How does a binder cover exposed isoleucines and valines while accommodating the charged side chains and strand backbone among them? That is the problem posed by this site on a CheW-like domain-containing protein from Clostridia.

Target: MQELLNHQYIVFQILDEKYALKILDIYEIIKLQKITTVSNTKGFLEGVINLRGKIVPIVNVHKRFGIPSYKISKSTRIVVVKPRDEMIGIIVDGVNQVVKFKDVQPSLDIVSGIEGTYFEGMGVTSEGVVNIMNIDKVLYEE

Starting nanobody: QVQLQESGGGLVQPGGSLRLSCAASGTSFNRNTFGWYRQAPGKERELVASIFRGGYTVYAESVEGRFTISRDNVKNTLYLQMNSLKPEDTAMYYCRDFRRDSWGQGTQVTVSS

Co-folded model of the target and the binder:
């Protein structure tokens, strides 16, 4: 938990919940682009985009978390991360501000119907609690 | 190797404005993520603004609406426009190249009447 306090985070939204990723883990943030659908063997893979000549797979985090609905808006963004040196984008409903948490608490076993293994902890802010996403588990764990 | 040099700091009255510059050399400036950090006396260094590769910007809540990060890819220069300055903005300001984990030397901003 103390190591998580030593980082600054970008807060973003998925529906009415706030989540965070370490700012250093984020490669790029872009507006939603047309996503080219590919073979859809896993429901949370929306498809791919062409980002300056590179094909980037796009994961829908709503579907990854088993959330049955989401709505595209002007605030919809793709957050590109580069775990294991490969670019992957995640669709989020909006990107908020940079924060440094004053305290971090352990994740619950279940967070709003989502298994707590997808999170590294909960960051405490003056406005409430923010779930710190474990990007490797979101993208690679089954 | 990346070398970063901040400039533009100084003494300013509350409500005033300053524009900080960070000159970068030895890097592909256009494709890097940069940030401005500040460190007030007795406090840890904190990120106040960042510009990602591709141009997306994010801010700390304490400076949002008052500070603007930007860059000039031709001049390889990162900027921080600081408006409506407050005494609590007093700090040493540093630029950082996130991909190379490189820092500048810092430039002092002092907001005092």
């Amino acid at each position: 938990m103390q190591e998580l306090l030593n980082h600054q985070y970008i807060v973003f939204q998925i529906l009415d919940e706030k989540y965070a990723l370490k700012i250093l883990d984020i490669y790029e943030i872009i507006k939603l682009q047309k996503i080219t659908t590919v073979s859809n063997t896993k429901g949370f893979l929306e498809g791919v985009i062409n980002l300056r000549g590179k094909i980037v797979p796009i994961v829908n985090v709503h579907k990854r978390f088993g959330i049955p609905s989401y709505k595209i808006s002007k605030s919809t963004r793709i957050v590109v991360v580069k775990p294991r040196d490969e670019m992957i984008g995640i669709i989020v409903d909006g990107v908020n501000q940079v924060v440094k948490f004053k305290d971090v608490q352990p994740s619950l076993d279940i967070v709003s119907g989502i298994e707590g293994t997808y999170f590294e902890g909960m960051g405490v802010t003056s406005e409430g609690v923010v779930n710190i996403m474990n990007i490797d588990k979101v993208l690679y764990e089954e | 190797q990346v070398q970063l040099q901040e400039s533009g700091g100084g003494l300013v009255q509350p409500g005033g404005s300053l524009r900080l510059s960070c000159a970068a050399s030895g890097t592909s400036f256009n494709r890097n993520t940069f940030g401005w950090y500040r460190q007030a006396p007795g406090k840890e260094r904190e990120l106040v603004a960042s510009i990602f590769r591709g141009g997306y910007t994010v801010y700390a809540e304490s400076v949002e609406g008052r500070f603007t990060i930007s860059r000039d890819n031709v001049k390889n220069t990162l900027y921080l426009q600081m408006n409506s300055l407050k005494p609590e903005d007093t700090a040493m300001y540093y630029c950082r190249d996130f991909r190379r984990d490189s820092w500048g030397q810092g430039t002092q901003v002092t907001v005092s009447s």

Numbering runs sequentially along each chain, without an antibody scheme. All structures here are modelled, and every effect on binding comes from a calculated interface score rather than an experiment. Each step is compared with the parent sequence, the best design up to that point.

Q: What happens with phenylalanine in place of Tyr56, in the binder's CDR2 loop, and glycine in place of Arg99, in CDR3?

A: Predicted affinity is essentially unchanged, and the parent sequence stays. Phe56 keeps tyrosine's contacts with target Ile29 and Val95 and adds Arg77, so the hydroxyl seems dispensable. Neither residue at 99 engages the target steadily.

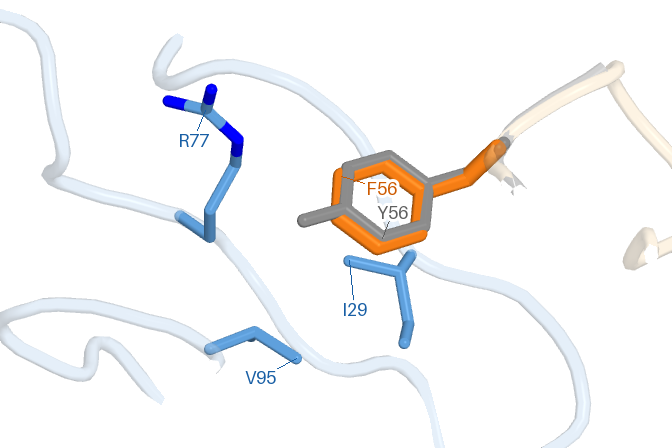
Phenylalanine in place of Tyr56 near target Ile29, Arg77 and Val95, with the old side chain gray, the new orange and the target's residues blue. Throughout, dashed lines are the polar contacts of just the one model drawn; the discussion ignores those that don't recur across predictions.

Q: What about methionine in place of Phe52 and leucine in place of Tyr56, both in CDR2?

A: Predicted affinity falls sharply, and neither mutation is kept. The model cannot place this variant reliably. Phe52 had covered target Ile10, Ile23, Ile26 and Ile29, and flexible aliphatic chains may be poor substitutes for flat rings on this surface.

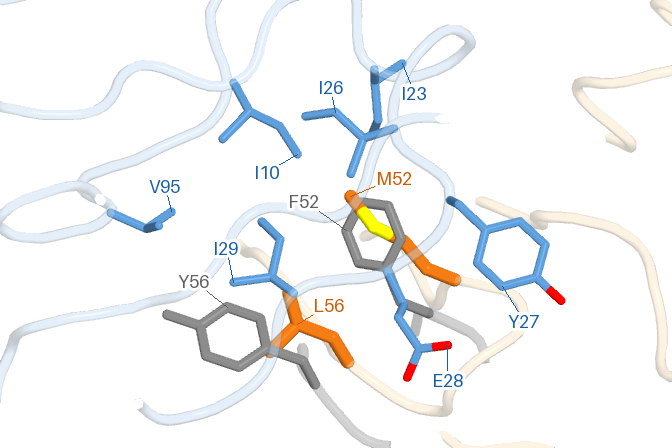
Methionine at 52 and leucine at 56, near target Ile10, Ile23, Ile26, Ile29 and Val95.

Q: How does the binder fare with valine in place of Phe52, isoleucine in place of Tyr56 and methionine in place of Arg99?

A: It is predicted to bind far worse and is set aside. Its position on the target is uncertain. Valine is probably too short to span the isoleucines that Phe52 covered, though the other mutations may contribute.

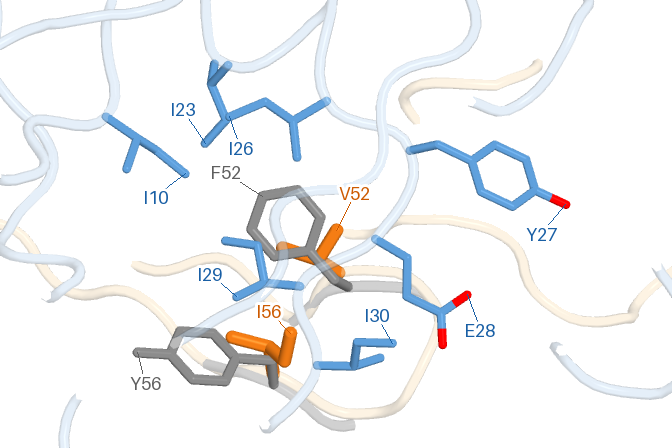
Valine at 52 and isoleucine at 56, overlaid on the earlier pose near target Ile10, Ile23, Ile26 and Ile29.

Q: Suppose we put tyrosine in place of Phe52, leucine in place of Arg53 and phenylalanine in place of Tyr56?

A: This is predicted to weaken binding greatly, so the parent sequence stands. No dependable pose emerges. Phe56 was tolerated earlier, which points to the other mutations: Tyr52 would bring a hydroxyl among isoleucines, and leucine cannot reproduce an arginine side chain's hydrogen bonding, where Arg53 had bonded to target Tyr27's backbone.

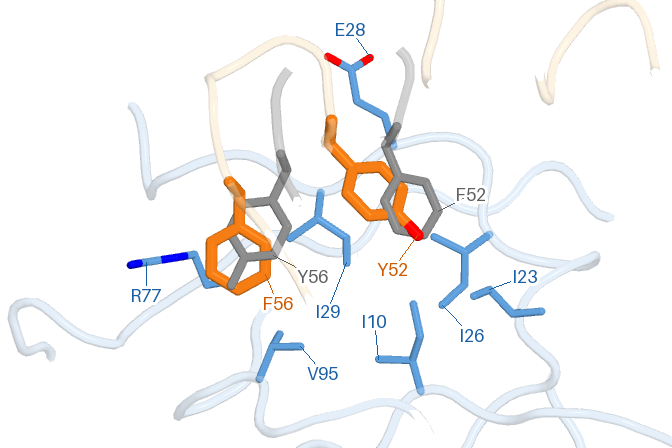
Tyrosine at 52 and phenylalanine at 56, near target Ile10, Ile23, Ile26, Ile29 and Val95.

Q: What follows from phenylalanine in place of Tyr56, lysine in place of Tyr59 in CDR2, and phenylalanine in place of Arg96 in CDR3?

A: The variant is far inferior by the score and is dropped. Its docking is unresolved. Tyr59 had paired with target Val98 through backbone atoms, which lysine also has, and Arg96 only grazed target Leu24, so the contacts leave this loss unexplained.

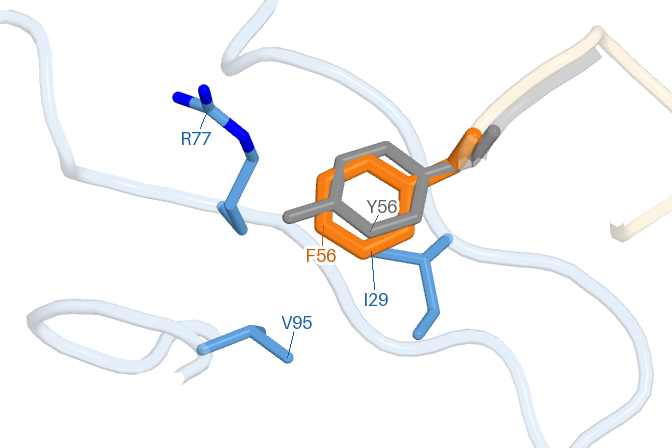
Phenylalanine at 56 beside target Ile29, Arg77 and Val95.

Q: And tyrosine in place of Ser50 in CDR2, asparagine in place of Tyr56 and lysine in place of Arg99?

A: Together they are predicted to diminish binding severely, and none carries forward. The model finds no convincing arrangement. Ser50 just brushed target Ile23, where a ring might crowd the interface, while asparagine would cover less of target Ile29 and Val95.

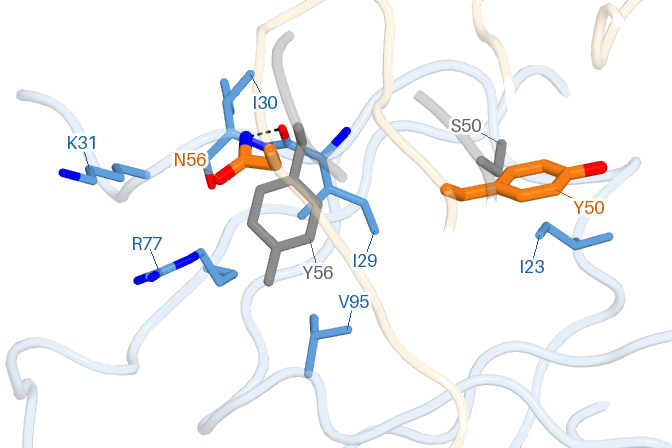
Tyrosine at 50 and asparagine at 56, near target Ile23, Ile29 and Val95.

Q: What comes of glycine in place of Arg53, arginine in place of Tyr56 and proline in place of Val58, all in CDR2?

A: Predicted affinity falls steeply, leaving the parent sequence unchanged. With the pose in doubt, several causes are plausible. Glycine removes the side chain that lay against target Tyr27 and Glu28, Arg56 could repel target Arg77, and proline may distort the stretch where Val58 met target Ile10 and Val98.

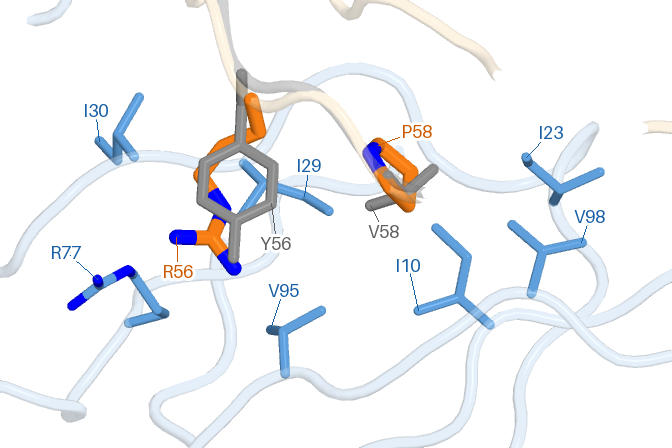
Arginine at 56 and proline at 58, overlaid on the earlier pose near target Ile10, Arg77 and Val98.

Q: What happens with serine in place of Gly54, in CDR2, and phenylalanine in place of Tyr56?

A: Predicted affinity rises, and this becomes the parent sequence. Glycine hardly reached target Glu28, whereas Ser54 rests against it, bonds to it through its own backbone, and hydrogen-bonds to the backbone of target Ile29. Phe56 repeats its contacts from the first step, so serine is the likelier source of the gain. Meanwhile binder Arg53 leaves target Tyr27 and approaches the like-charged target Arg52.

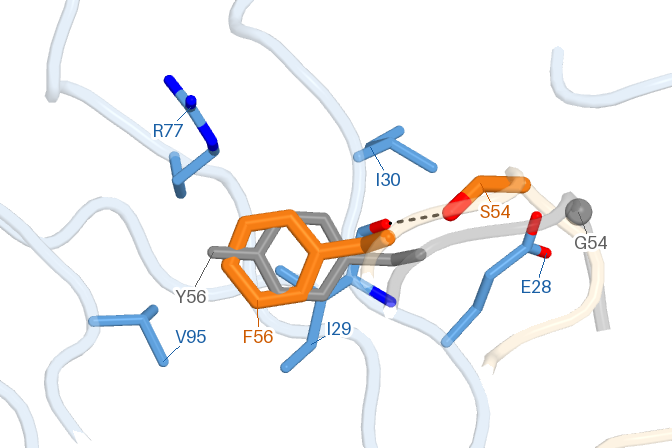
Serine at 54 and phenylalanine at 56, near target Glu28, Ile29, Arg77 and Val95.

Q: What about tyrosine in place of Arg53 and threonine in place of Ser54?

A: The pair is predicted to bind much worse and is discarded. The complex cannot be modelled with confidence. Although tyrosine removes a positive charge near target Arg52, its ring may fit poorly, or threonine's extra methyl may disturb serine's close approach to target Glu28 and Ile29.

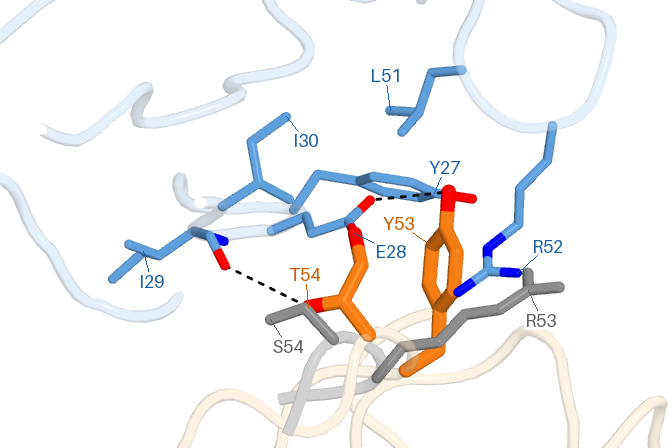
Tyrosine at 53 and threonine at 54, near target Glu28, Ile29 and Arg52.

Q: Suppose we put tryptophan in place of Phe52, glutamate in place of Phe56 and aspartate in place of Arg99?

A: This is predicted to strengthen binding, and all three mutations enter the parent sequence. Trp52 keeps phenylalanine's contacts and extends to target Tyr27. Glu56 gives up target Val95 but lies along Ile29 and Lys31 and forms a salt bridge with Arg77, a natural match for an acid. Asp99 has no lasting contact. Binder Arg53 regains its bond to target Tyr27, and Ser54 adds one to Glu28. No mutation can be credited alone.

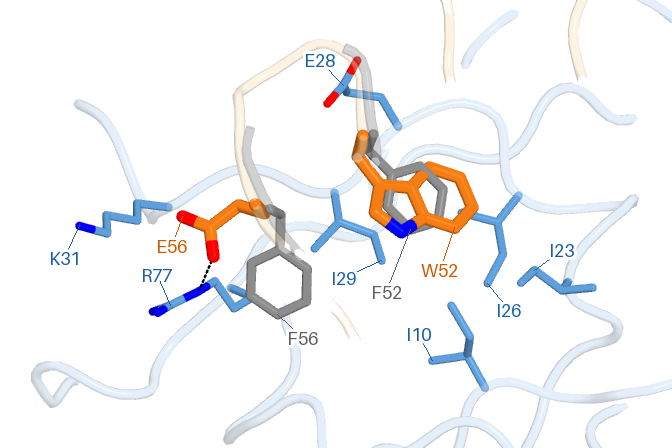
Tryptophan at 52 and glutamate at 56, near target Ile10, Ile23, Ile26, Ile29, Lys31 and Arg77.

Q: What follows from tyrosine in place of Thr33 in CDR1, valine in place of Ser54 and isoleucine in place of Arg96?

A: Predicted affinity falls a long way, so the parent sequence stays. The variant has no trustworthy pose. Valine lacks the hydroxyl that serine offered target Glu28 and Ile29, a plausible cost. Thr33 and Arg96 had only skimmed target Tyr27 and Leu24, though their replacements could also matter.

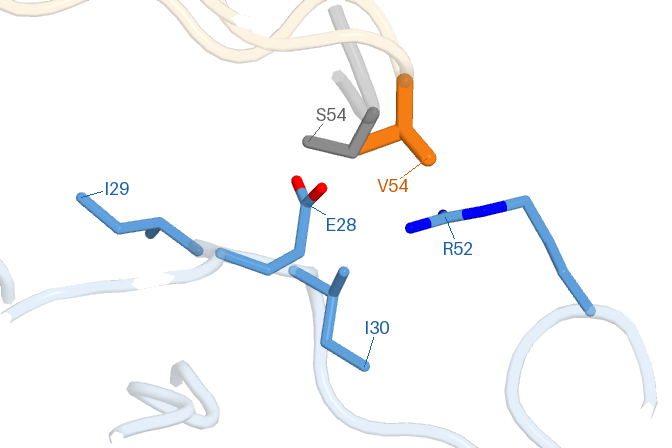
Valine at 54, overlaid on the earlier pose beside target Glu28, Ile29 and Ile30.

Q: And tyrosine in place of Arg53, threonine in place of Ser54 and phenylalanine in place of Tyr59?

A: By the score this is greatly inferior, and it is not retained. Its placement is unclear. Phenylalanine could preserve the backbone pairing with target Val98, so suspicion falls on the 53 and 54 mutations, which fared badly before and alter residues bonded to target Tyr27, Glu28 and Ile29.

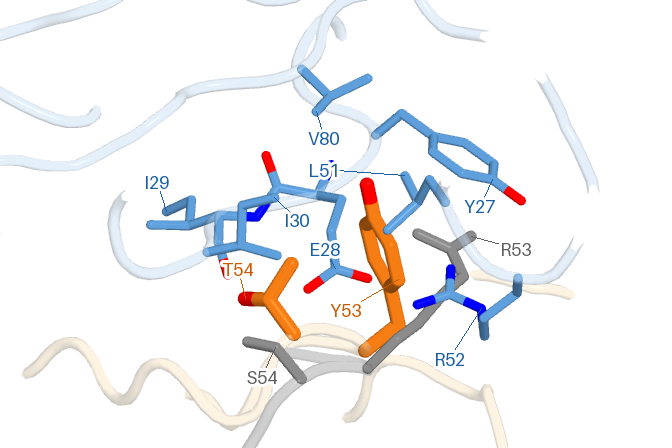
Tyrosine at 53 and threonine at 54, overlaid on the earlier pose near target Tyr27, Glu28 and Ile29.

Q: What comes of glutamate in place of Arg53, tyrosine in place of Ser54 and asparagine in place of Val58?

A: They are predicted to weaken binding drastically and are left behind. No secure docking appears. Glu53 might suit target Arg52 but repel Glu28, tyrosine may be too bulky at 54, and asparagine puts an amide where valine met target Ile10, Val95, Gln97 and Val98.

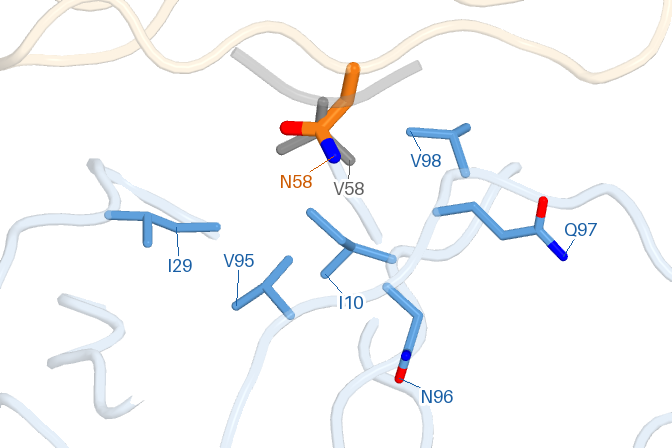
Asparagine at 58 among target Ile10, Val95, Gln97 and Val98.

Q: How does the binder fare with serine in place of Arg53, alanine in place of Val58 and phenylalanine in place of Tyr59?

A: It is predicted to bind far worse, and the parent sequence holds. The binding geometry is doubtful. Serine lacks arginine's reach toward target Tyr27 and Arg52, and alanine may leave a gap beside target Ile10 and Val98.

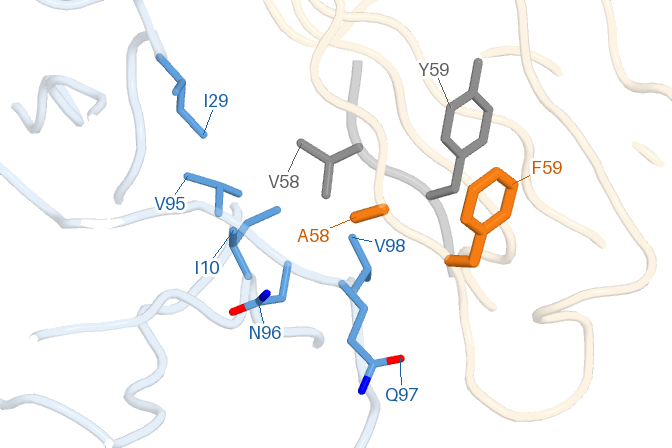
Alanine at 58 and phenylalanine at 59, near target Ile10, Val95, Gln97 and Val98.

Q: What happens with isoleucine in place of Phe29, glutamate in place of Arg31 and valine in place of Thr33, all in CDR1?

A: The set is predicted to boost binding and joins the parent sequence. Binder Arg31 sat near target Arg52, so relief of repulsion is a reasonable, unisolated explanation. Neither Glu31 nor binder Ile29 holds a steady contact, and Val33, like threonine, only grazes target Tyr27. Ser54 loses the bond it had added to target Glu28.

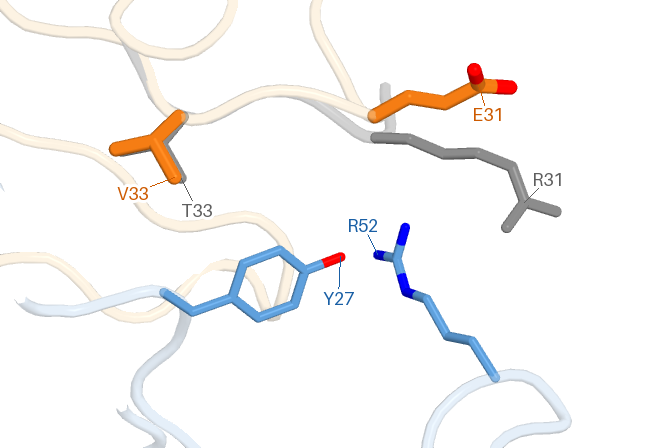
Glutamate at 31 and valine at 33, near target Tyr27 and Arg52.

Q: What about tyrosine in place of Glu31, asparagine in place of Trp52 and valine in place of Arg53?

A: Predicted affinity falls heavily, and these mutations are dropped. The model settles on no reliable complex. Asparagine probably cannot cover the isoleucines beneath Trp52, and valine lacks the polar tip that Arg53 could offer target Tyr27.

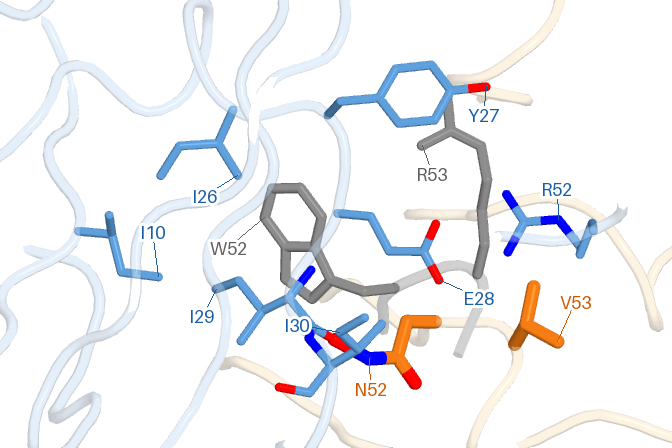
Asparagine at 52 and valine at 53, near target Ile10, Ile26, Tyr27 and Ile29.

Q: Suppose we put tyrosine in place of Arg53 and alanine in place of Ser54?

A: This is predicted to diminish binding greatly, so the parent sequence remains. The pose is again uncertain. Alanine is small, making crowding at 54 a less likely cause than losing serine's hydroxyl near target Ile29 or arginine's grip on target Tyr27 and Glu28.

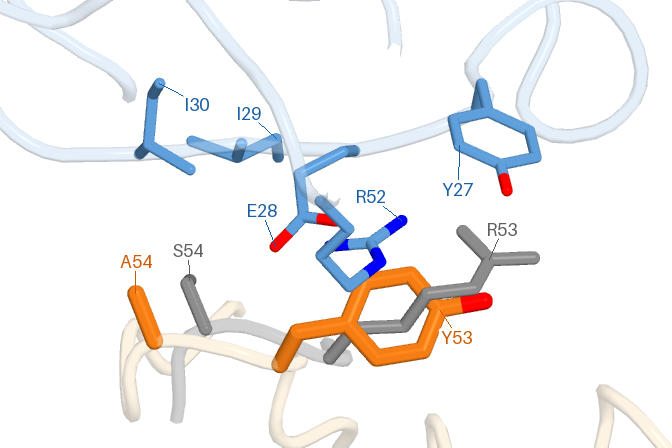
Tyrosine at 53 and alanine at 54, near target Tyr27, Glu28 and Ile29.

The best design overall comes from the step that changed positions 29, 31 and 33. It has a confidently modelled interface and is predicted to bind far better than the start.

Final nanobody: QVQLQESGGGLVQPGGSLRLSCAASGTSINENVFGWYRQAPGKERELVASIWRSGETVYAESVEGRFTISRDNVKNTLYLQMNSLKPEDTAMYYCRDFDRDSWGQGTQVTVSS

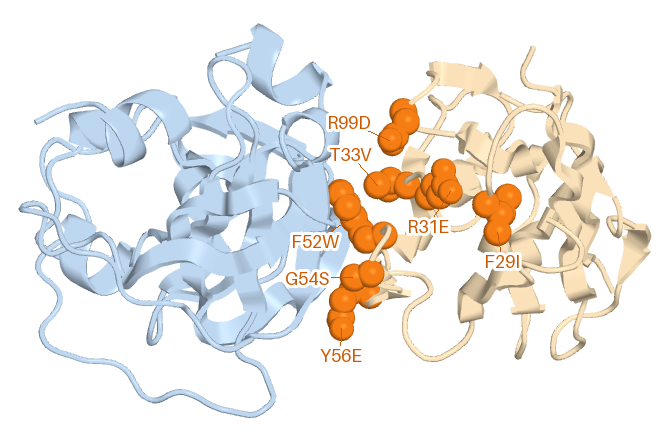
The whole final complex, with the target pale blue, the binder pale orange and side chains that differ from the start as orange spheres.

The predictions favor an interface centered on CDR2. They favor a large aromatic ring at 52, tryptophan in the best design, over the target's isoleucines; arginine at 53 and a small hydroxyl-bearing serine at 54 along target Tyr27 to Ile30; glutamate at 56 facing target Arg77; and valine at 58 against target Ile10 and Val98. In support, binder Tyr59 pairs with target Val98's backbone, Leu47 and Phe98 cover hydrophobic residues around target Ile23, and Glu44 forms a salt bridge with target Lys100.

They disfavor smaller or more polar residues at 52 and 58, branched or bulky ones at 54, replacing Arg53, and probably a positive charge at binder position 31 near target Arg52. Because every mutation came with others, these preferences remain inferences from combinations.